# Nanobody replacements against a PqqD family protein, one variant at a time

The surface this nanobody covers is a short target strand, Val30 to Leu32, with the loop residues on either side of it (Pro28, Ile29, Asp33) and the faces of nearby helices. Greasy side chains such as Ile39, Ile66, Phe73 and Leu77 sit close to charged ones: Asp33, Asp69, Glu76, Arg79 and Arg80. A binder here has to fill the hydrophobic patches and also answer the charges around them.

The target is a PqqD family protein from Microbacteriaceae, and the sequence shown may be only one of its domains. All structures and affinity changes described here are computed; none has been measured at the bench.

Target sequence: MTRLRPASGVAVVEEGGVVYAASLPDGPIVVLDGGAAAIWVEALDGPRSTLADRVAAITDAAVGDIRADVESFVDELVRRGLLTEREPDRDRSAAARG

Starting nanobody: QVQLVESGGGSVQAGGSLRLSCAASGKLVRIKIMGWFRQAPGKEREGVAALNVDDGSTYYADSVKGRFTVSLDNAKNTVYLQMNSLKPEDTALYYCAADVLGIEPTLEPELYDYWGQGTQVTVSA

Structure prediction before any mutation:
């Protein structure tokens, strides 16, 4: 199961239910609130495979209504260098080769 | 998923006006910045105008200042680009774009996460 963590060199501040993040030293500050903050917090608190379900639970949404949004947003956070994916530690992995 | 649909493109003579619309939708992740970009044949995509959805602040490319105005209708979740005093040099495919992460209006295309398919504007001499 894939895990997510803040990418190397990313500074994060959480205040009042809002997440502020920046790739140091030169990256712009990004602001995650509402659903975006929920995605960030839950991404760091469990495996990616259950992320949409966990976000749905805390936002009182139907998971089928938000799963595509959750996955797309995580992909964008990775593309922007704010999160990184980590493969689970396993001896034998047929692993998706990238 | 954020989706953007542009409309309002067309042909007009120099000196004329057009108004482009961009209808935006999304369920979970809120749009922060809306931008307009354009690409003429053989040229790189360039920023035209951008608007911060929360505070209404705007930023314009120098080539369009005083002629173009970006605005937002929150009730319809729609951003507009009013283009006045059009010149043949404004001929391009115009794109709407959305930034779900930023805090300042910007004309840097790499900071926009979602893009529409574009609407053509043609200005005849």
């Amino acid at each position: 199961m894939t895990r997510l963590r803040p990418a190397s060199g990313v500074a994060v501040v959480e205040e009042g239910g809002v997440v502020y993040a920046a790739s140091l030293p030169d990256g712009p500050i990004v602001v995650l609130d509402g659903g975006a903050a929920a995605i960030w917090v839950e991404a760091l608190d469990g495996p990616r495979s259950t992320l949409a379900d966990r976000v749905a639970a805390i936002t009182d949404a139907a998971v089928g209504d938000i799963r595509a949004d959750v996955e797309s947003f995580v992909d964008e956070l990775v593309r922007r260098g704010l999160l990184t994916e980590r493969e689970p530690d396993r001896d034998r992995s047929a692993a998706a080769r990238g | 998923q954020v989706q953007l649909v542009e409309s309002g493109g067309g042909s007009v003579q120099a000196g004329g006006s057009l108004r482009l619309s961009c209808a935006a939708s999304g369920k979970l992740v809120r749009i922060k910045i809306m931008g307009w970009f354009r690409q003429a044949p053989g040229k790189e995509r360039e920023g035209v105008a951008a608007l911060n959805v929360d505070d209404g602040s705007t930023y314009y490319a120098d080539s369009v200042k005083g002629r173009f105005t970006v605005s937002l209708d929150n009730a319809k979740n729609t951003v507009y680009l009013q283009m006045n005093s059009l010149k043949p040099e404004d001929t391009a495919l115009y794109y709407c774009a959305a930034d779900v992460l930023g805090i300042e209006p910007t004309l840097e295309p790499e900071l926009y996460d979602y893009w529409g398919q574009g609407t053509q504007v043609t200005v005849s001499a």

Numbering is sequential along each chain, not a standard antibody scheme. In the starting model, two nanobody loops do most of the work. CDR1 places Leu28 against target Gly35, Ile39, Ile66 and Asp69, while Arg30 pairs with Asp33. In CDR3, Leu101 sits among Val30, Leu32, Phe73, Leu77 and Arg80, and its backbone hydrogen-bonds with that of Val31. Asp99 pairs with Arg80. Each variant below is compared with the parent, meaning the best design so far.

## K27R

Lys27 is in CDR1, with only marginal contact to target Asp65 and Asp69. The replacement keeps the positive charge but changes the side chain to arginine.

Predicted affinity is essentially unchanged, and the parent stays as it is. Arg27 does form a salt bridge with Asp65, and binder Ile103 gains contact with Ile29. Perhaps the new charge pair repays little more than the cost of stripping water from both partners.

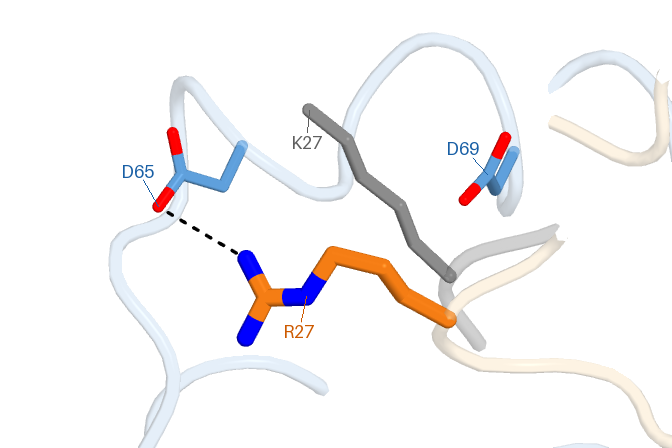
Close-up of K27R, with the old side chain in gray, the new one in orange and target residues Asp65 and Asp69 in blue. Each close-up shows one of several predicted models, with close polar atoms joined by dashes; some don't hold up in repeat predictions, and the text doesn't count them.

## K32T

Lys32, at the far end of CDR1, uses its side chain to hydrogen-bond to the backbone of target Val31. Threonine is shorter and uncharged.

Predicted affinity is lower, so Lys32 is kept. The model gives Thr32 no reliable placement. The likely reason is reach: the shorter side chain may not replace the lysine's hydrogen bond.

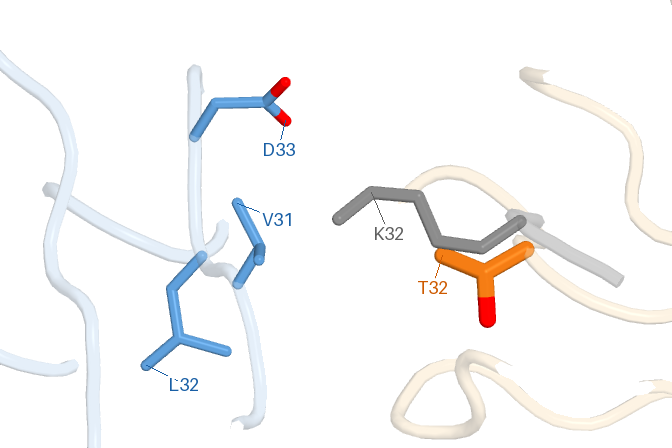
Close-up of K32T beside target residues Val31, Leu32 and Asp33.

## G102V

Gly102 is in CDR3, next to Leu101, and has no lasting contact with the target. Valine adds a small, branched hydrophobic side chain.

The calculation strongly favors this variant, and it becomes the new parent. Val102 rests against target Pro28. Elsewhere, Leu28 trades Ile66 for Val70, Val29 reaches Ala36, Lys32 lies against Val31, and Tyr114 loses its hydrogen bond to Ser72. Added hydrophobic contact is a plausible cause; valine also makes a loop less flexible than glycine does, which may help.

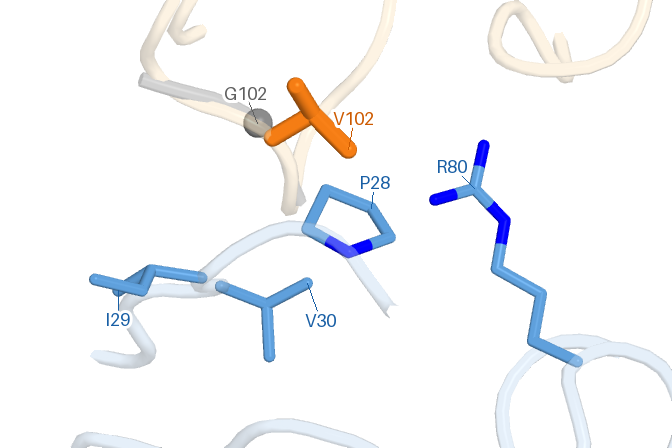
Close-up of G102V with target residues Pro28, Ile29, Val30 and Arg80.

## R30G

Arg30 of CDR1 forms a salt bridge with target Asp33. Glycine removes the whole side chain.

Predicted affinity falls sharply, and the arginine stays. Gly30 has no steady contact with the target, so Asp33 loses this positively charged partner, which probably accounts for much of the drop.

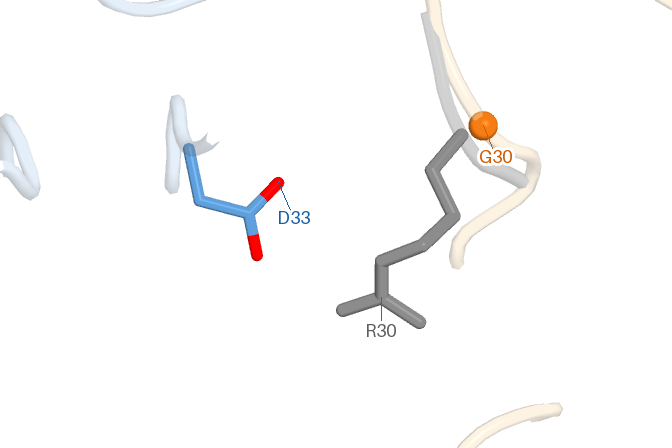
Close-up of R30G and target residue Asp33.

## L101I

Leu101 is the central hydrophobic residue of CDR3, touching target Val30, Leu32, Phe73, Leu77 and Arg80, with a backbone pairing to Val31. Isoleucine has the same number of carbons but branches closer to the backbone.

The predicted effect is strongly negative, and the parent is unchanged. Ile101 keeps the backbone pairing and most of the packing but loses Leu77. Contacts from Leu28 to Val70 and from Val102 to Pro28 also disappear. The altered shape probably fills this pocket less well.

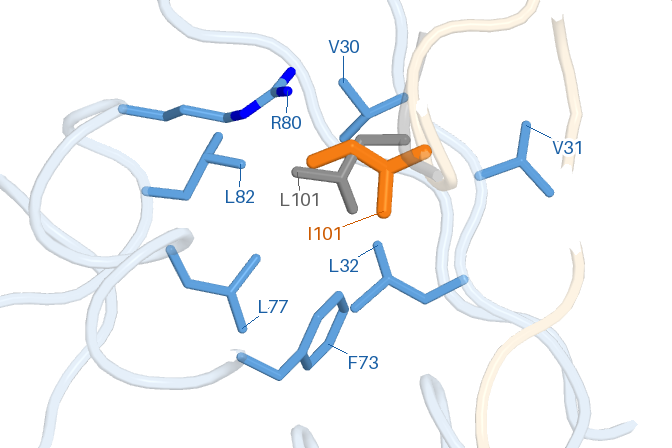
Close-up of L101I among target residues Val30, Val31, Leu32, Phe73, Leu77, Arg80 and Leu82.

## R30T

This variant returns to Arg30 and its salt bridge with target Asp33. Threonine is shorter and neutral, but still polar.

Predicted affinity decreases, and Arg30 is retained. Thr30 hydrogen-bonds to Asp33, and the backbone of Leu28 gains hydrogen bonds with the backbones of Gly35 and Ala36. These gains do not make up the difference, probably because a neutral partner satisfies an aspartate less well than a positive one.

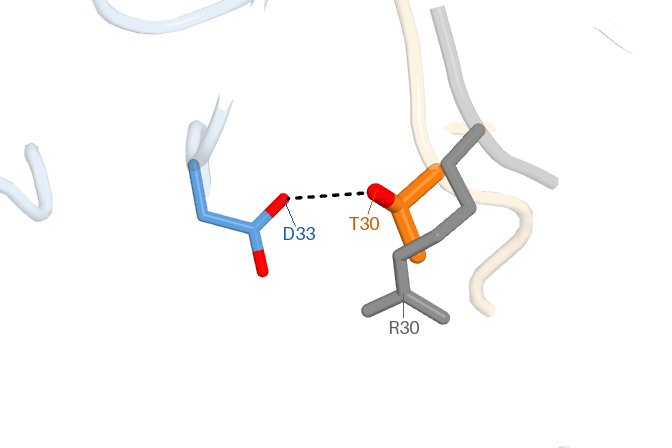
Close-up of R30T and target residue Asp33.

## L28F and D113G

Two replacements arrive together. In CDR1, Leu28 packs against target Gly35, Ile39, Asp69 and Val70, and phenylalanine is larger and aromatic. Late in CDR3, Asp113 pairs with Arg79 but also sits close to Glu76, which has the same charge; glycine removes that side chain.

Predicted affinity is higher, and the double variant becomes the parent. Phe28 now also reaches Val55, Thr59 and Ile66. Gly113 has only marginal contact, Tyr114 regains its hydrogen bond to Ser72, and Val29 loses Ala36. Better filling of the hydrophobic pocket and relief of the repulsion near Glu76 could each contribute, but this variant cannot separate them.

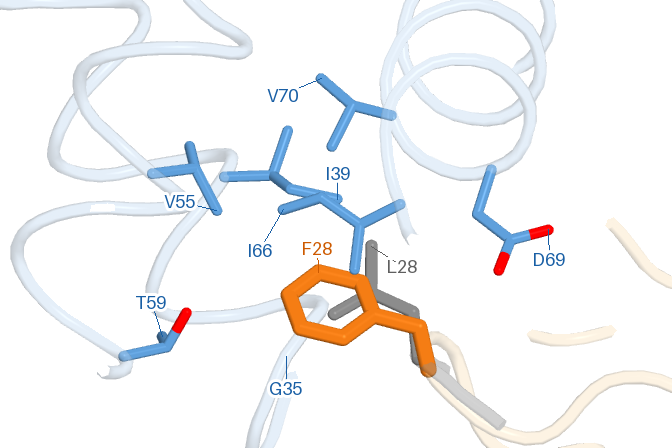
Close-up of L28F with target residues Gly35, Ile39, Val55, Thr59, Ile66, Asp69 and Val70.

## V100Y

Val100 of CDR3 packs against target Phe73. Tyrosine is much bulkier and brings an aromatic ring and a hydroxyl group.

The calculation strongly disfavors this variant, so Val100 remains. Tyr100 still packs against Phe73, and Val29 even regains Ala36, so the listed contacts do not explain the loss. Tyrosine's size may be a poor fit for this part of the loop, but that is a guess.

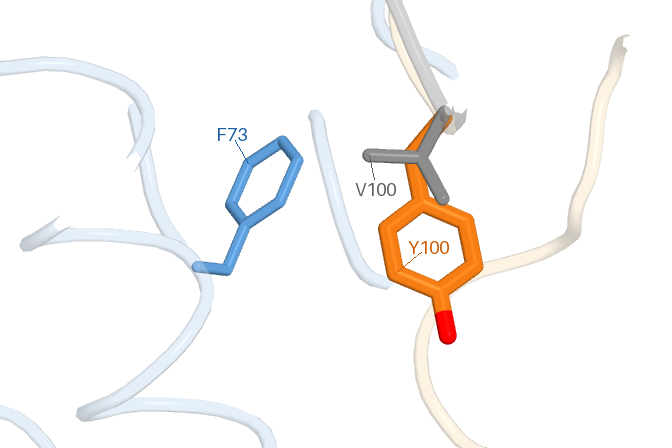
Close-up of V100Y and target residue Phe73.

## F28L and K32T

Phe28 fills the pocket formed by target Gly35, Ile39, Val55, Thr59, Ile66, Asp69 and Val70. Lys32 packs on Val31 and forms a salt bridge with Asp33. This variant restores leucine at 28 and puts threonine at 32.

Predicted affinity drops by a wide margin, and the parent holds. Leu28 loses Val55, Thr59 and Val70, though its backbone hydrogen-bonds to Asp69, and Thr32 has no steady contact. Less hydrophobic contact and a lost charge pair both fit the result, but their shares cannot be told apart.

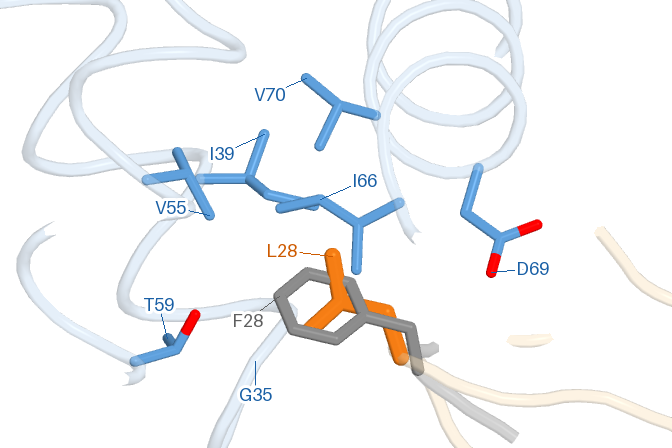
Close-up of F28L with target residues Gly35, Ile39, Val55, Thr59, Ile66, Asp69 and Val70.

## D99Y

Asp99, at the start of the CDR3 contacts, forms a salt bridge with target Arg80, although Glu76 is an unfavorable negative neighbor. Tyrosine is neutral and far larger.

Predicted affinity is much lower, and Asp99 stays. Tyr99 hydrogen-bonds to Arg80, and Lys32 gains a hydrogen bond to the backbone of Val31. Against that, Leu101 loses Leu32 and Leu77, and Leu111 loses Pro28. Losing the negative charge opposite Arg80 is a likely part of the cause.

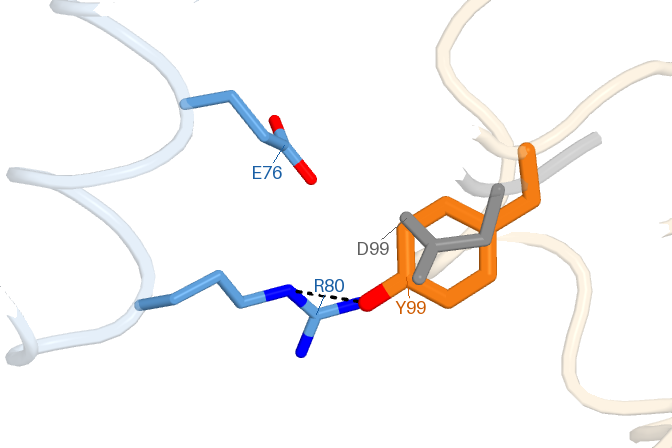
Close-up of D99Y with target residues Glu76 and Arg80.

## L111F and Y112F

Leu111, late in CDR3, packs on target Pro28, and its backbone hydrogen-bonds to Arg80. Its neighbor Tyr112 only grazes Glu76, Arg79 and Arg80. Both become phenylalanine.

The predicted effect is negative, and neither replacement is kept. Phe111 preserves both of the leucine's contacts, while Phe112 remains marginal. The contacts do not explain the result.

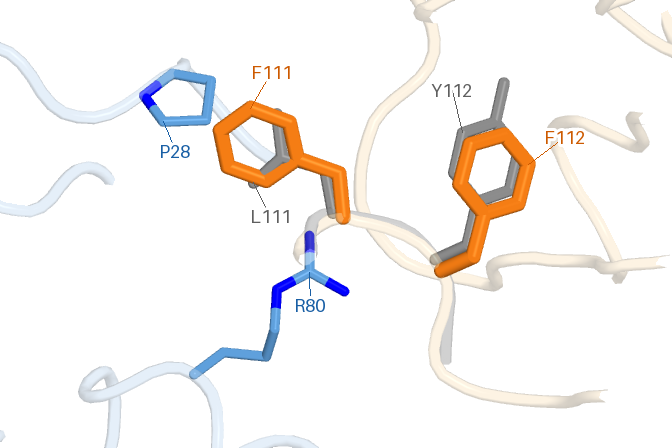
Close-up of L111F and Y112F with target residues Pro28 and Arg80.

## L101I, with Phe28 and Gly113 in the parent

The same leucine-to-isoleucine replacement is now tried in the updated parent, where Leu101 has its full set of contacts: target Val30, Leu32, Phe73, Leu77 and Arg80, plus the backbone pairing with Val31.

Predicted affinity falls again, and Leu101 stays. Ile101 once more misses Leu77 while keeping the rest, and Tyr114 loses its hydrogen bond to Ser72. As before, side-chain shape is the probable reason.

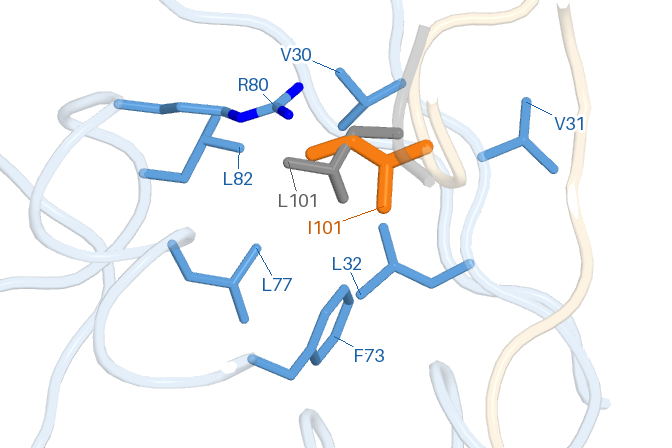
Close-up of L101I in the updated parent, with target residues Val30, Val31, Leu32, Phe73, Leu77, Arg80 and Leu82.

## L111R and Y112L

Leu111, in contact with target Pro28 and Arg80, becomes arginine, while the peripheral Tyr112 becomes leucine.

This pair is disfavored by the calculation, and the parent carries on unchanged. Arg111 keeps only faint contact with Pro28 and Arg80, and Leu112 is just as marginal near Arg79. Lys32 gains a hydrogen bond to the backbone of Val31. Placing a positive charge near Arg80 is a plausible problem, though the two replacements are not separated.

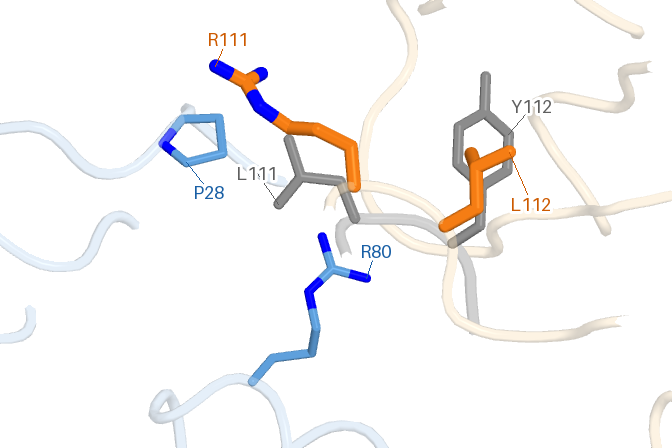
Close-up of L111R and Y112L with target residues Pro28 and Arg80.

## F28T

Phe28 is tested alone here. It touches target Gly35, Ile39, Val55, Thr59, Ile66, Asp69 and Val70; threonine is small and polar.

Predicted affinity is lower, and the phenylalanine is retained. Thr28 hydrogen-bonds to Asp69 and packs against it, but every other contact is gone. One polar bond probably cannot pay for so much lost hydrophobic packing.

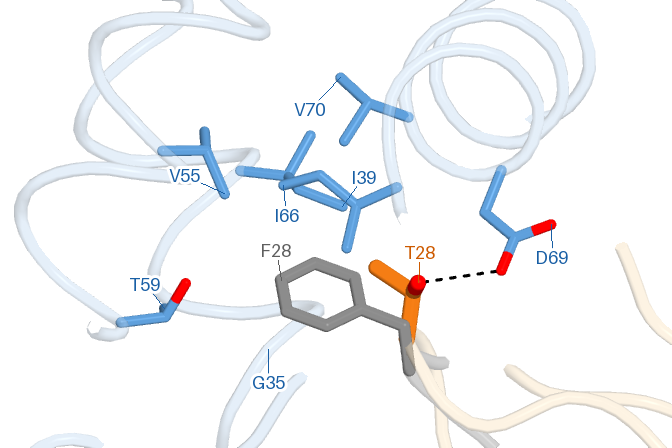
Close-up of F28T with target residues Gly35, Ile39, Val55, Thr59, Ile66, Asp69 and Val70.

## F28V and L101W

Two hydrophobic anchors change at once: Phe28, in its CDR1 pocket, becomes the smaller valine, and Leu101, set among target Val30, Leu32, Phe73, Leu77 and Arg80, becomes the much larger tryptophan.

Predicted affinity decreases greatly, and both original residues stay. The model cannot place either new side chain with confidence. A mismatch in size at one or both sites is the simplest reading.

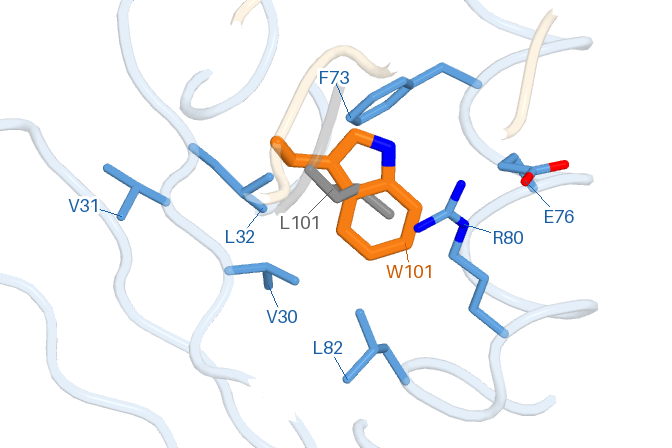
Close-up of L101W with target residues Val30, Val31, Leu32, Phe73, Glu76, Arg80 and Leu82.

## Y114H

Tyr114, at the end of CDR3, hydrogen-bonds to target Ser72. Histidine is smaller, still aromatic, and able to carry a positive charge.

Predicted affinity rises, and His114 enters the parent. It hydrogen-bonds to Glu76 and packs against it, while Leu111 loses Pro28. A side chain that can become positive is a sensible neighbor for a glutamate, which may explain the gain.

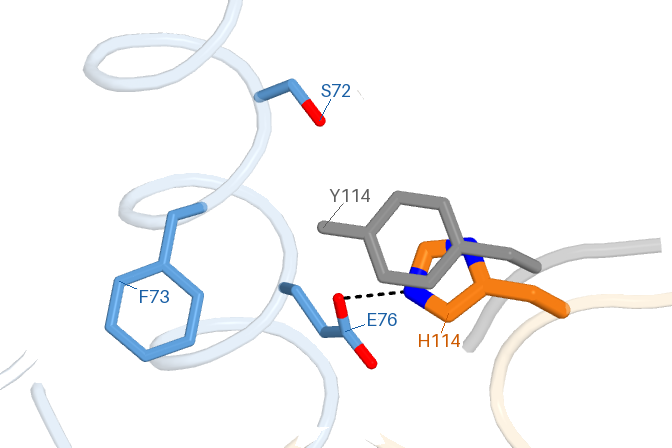
Close-up of Y114H with target residues Ser72, Phe73 and Glu76.

## L101I, with His114 in the parent

Leu101 still packs on target Val30, Leu32, Phe73, Leu77 and Arg80 and pairs with the backbone of Val31. Isoleucine is tried once more.

The predicted effect is strongly negative, and leucine remains. This time Ile101 keeps Leu77 and touches Glu76, but loses Leu32 and the backbone pairing, and His114 loses its hydrogen bond to Glu76. The branched shape again seems to suit the site poorly.

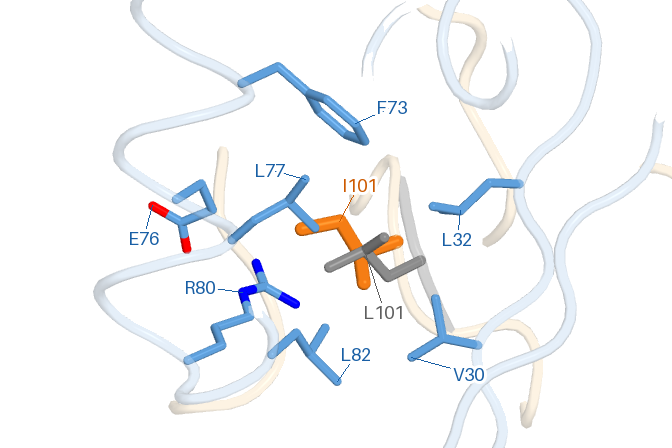
Close-up of L101I with target residues Val30, Leu32, Phe73, Glu76, Leu77, Arg80 and Leu82.

## The overall best design

The best design carries L28F, G102V, D113G and Y114H, and its predicted affinity is far higher than that of the starting nanobody.

Final nanobody: QVQLVESGGGSVQAGGSLRLSCAASGKFVRIKIMGWFRQAPGKEREGVAALNVDDGSTYYADSVKGRFTVSLDNAKNTVYLQMNSLKPEDTALYYCAADVLVIEPTLEPELYGHWGQGTQVTVSA

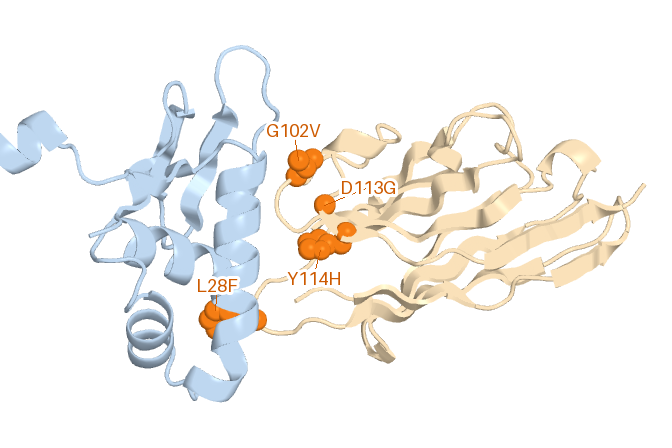
The whole final complex, with the target in pale blue, the binder in pale orange and the side chains that differ from the start as orange spheres.

## What this target wants from a binder

The predictions favor a leucine at binder position 101, in the pocket around Val30, Leu32, Phe73 and Leu77. Isoleucine loses in three different parents, and tryptophan does badly alongside F28V. Position 28 calls for a large hydrophobic side chain: phenylalanine beats threonine directly, whereas its edge over leucine is seen only in paired changes. Valine at 102 is well supported over glycine, and valine at 100 over tyrosine.

Charge matters just as much. Arginine at 30 suits Asp33 better than threonine or glycine, lysine at 32 beats threonine, and aspartate at 99 suits Arg80 better than tyrosine. Histidine at 114 is favored beside Glu76. Glycine at 113 may help by removing a negative charge near Glu76, but it was tested only together with L28F.

The things to avoid are small or polar residues in the position 28 pocket, reshaping the side chain at 101, and giving up charges that already have an opposite partner. An extra salt bridge is no guarantee of a gain, as K27R shows. The paired changes at 111 and 112 also lose, which favors leaving both alone without showing which matters more.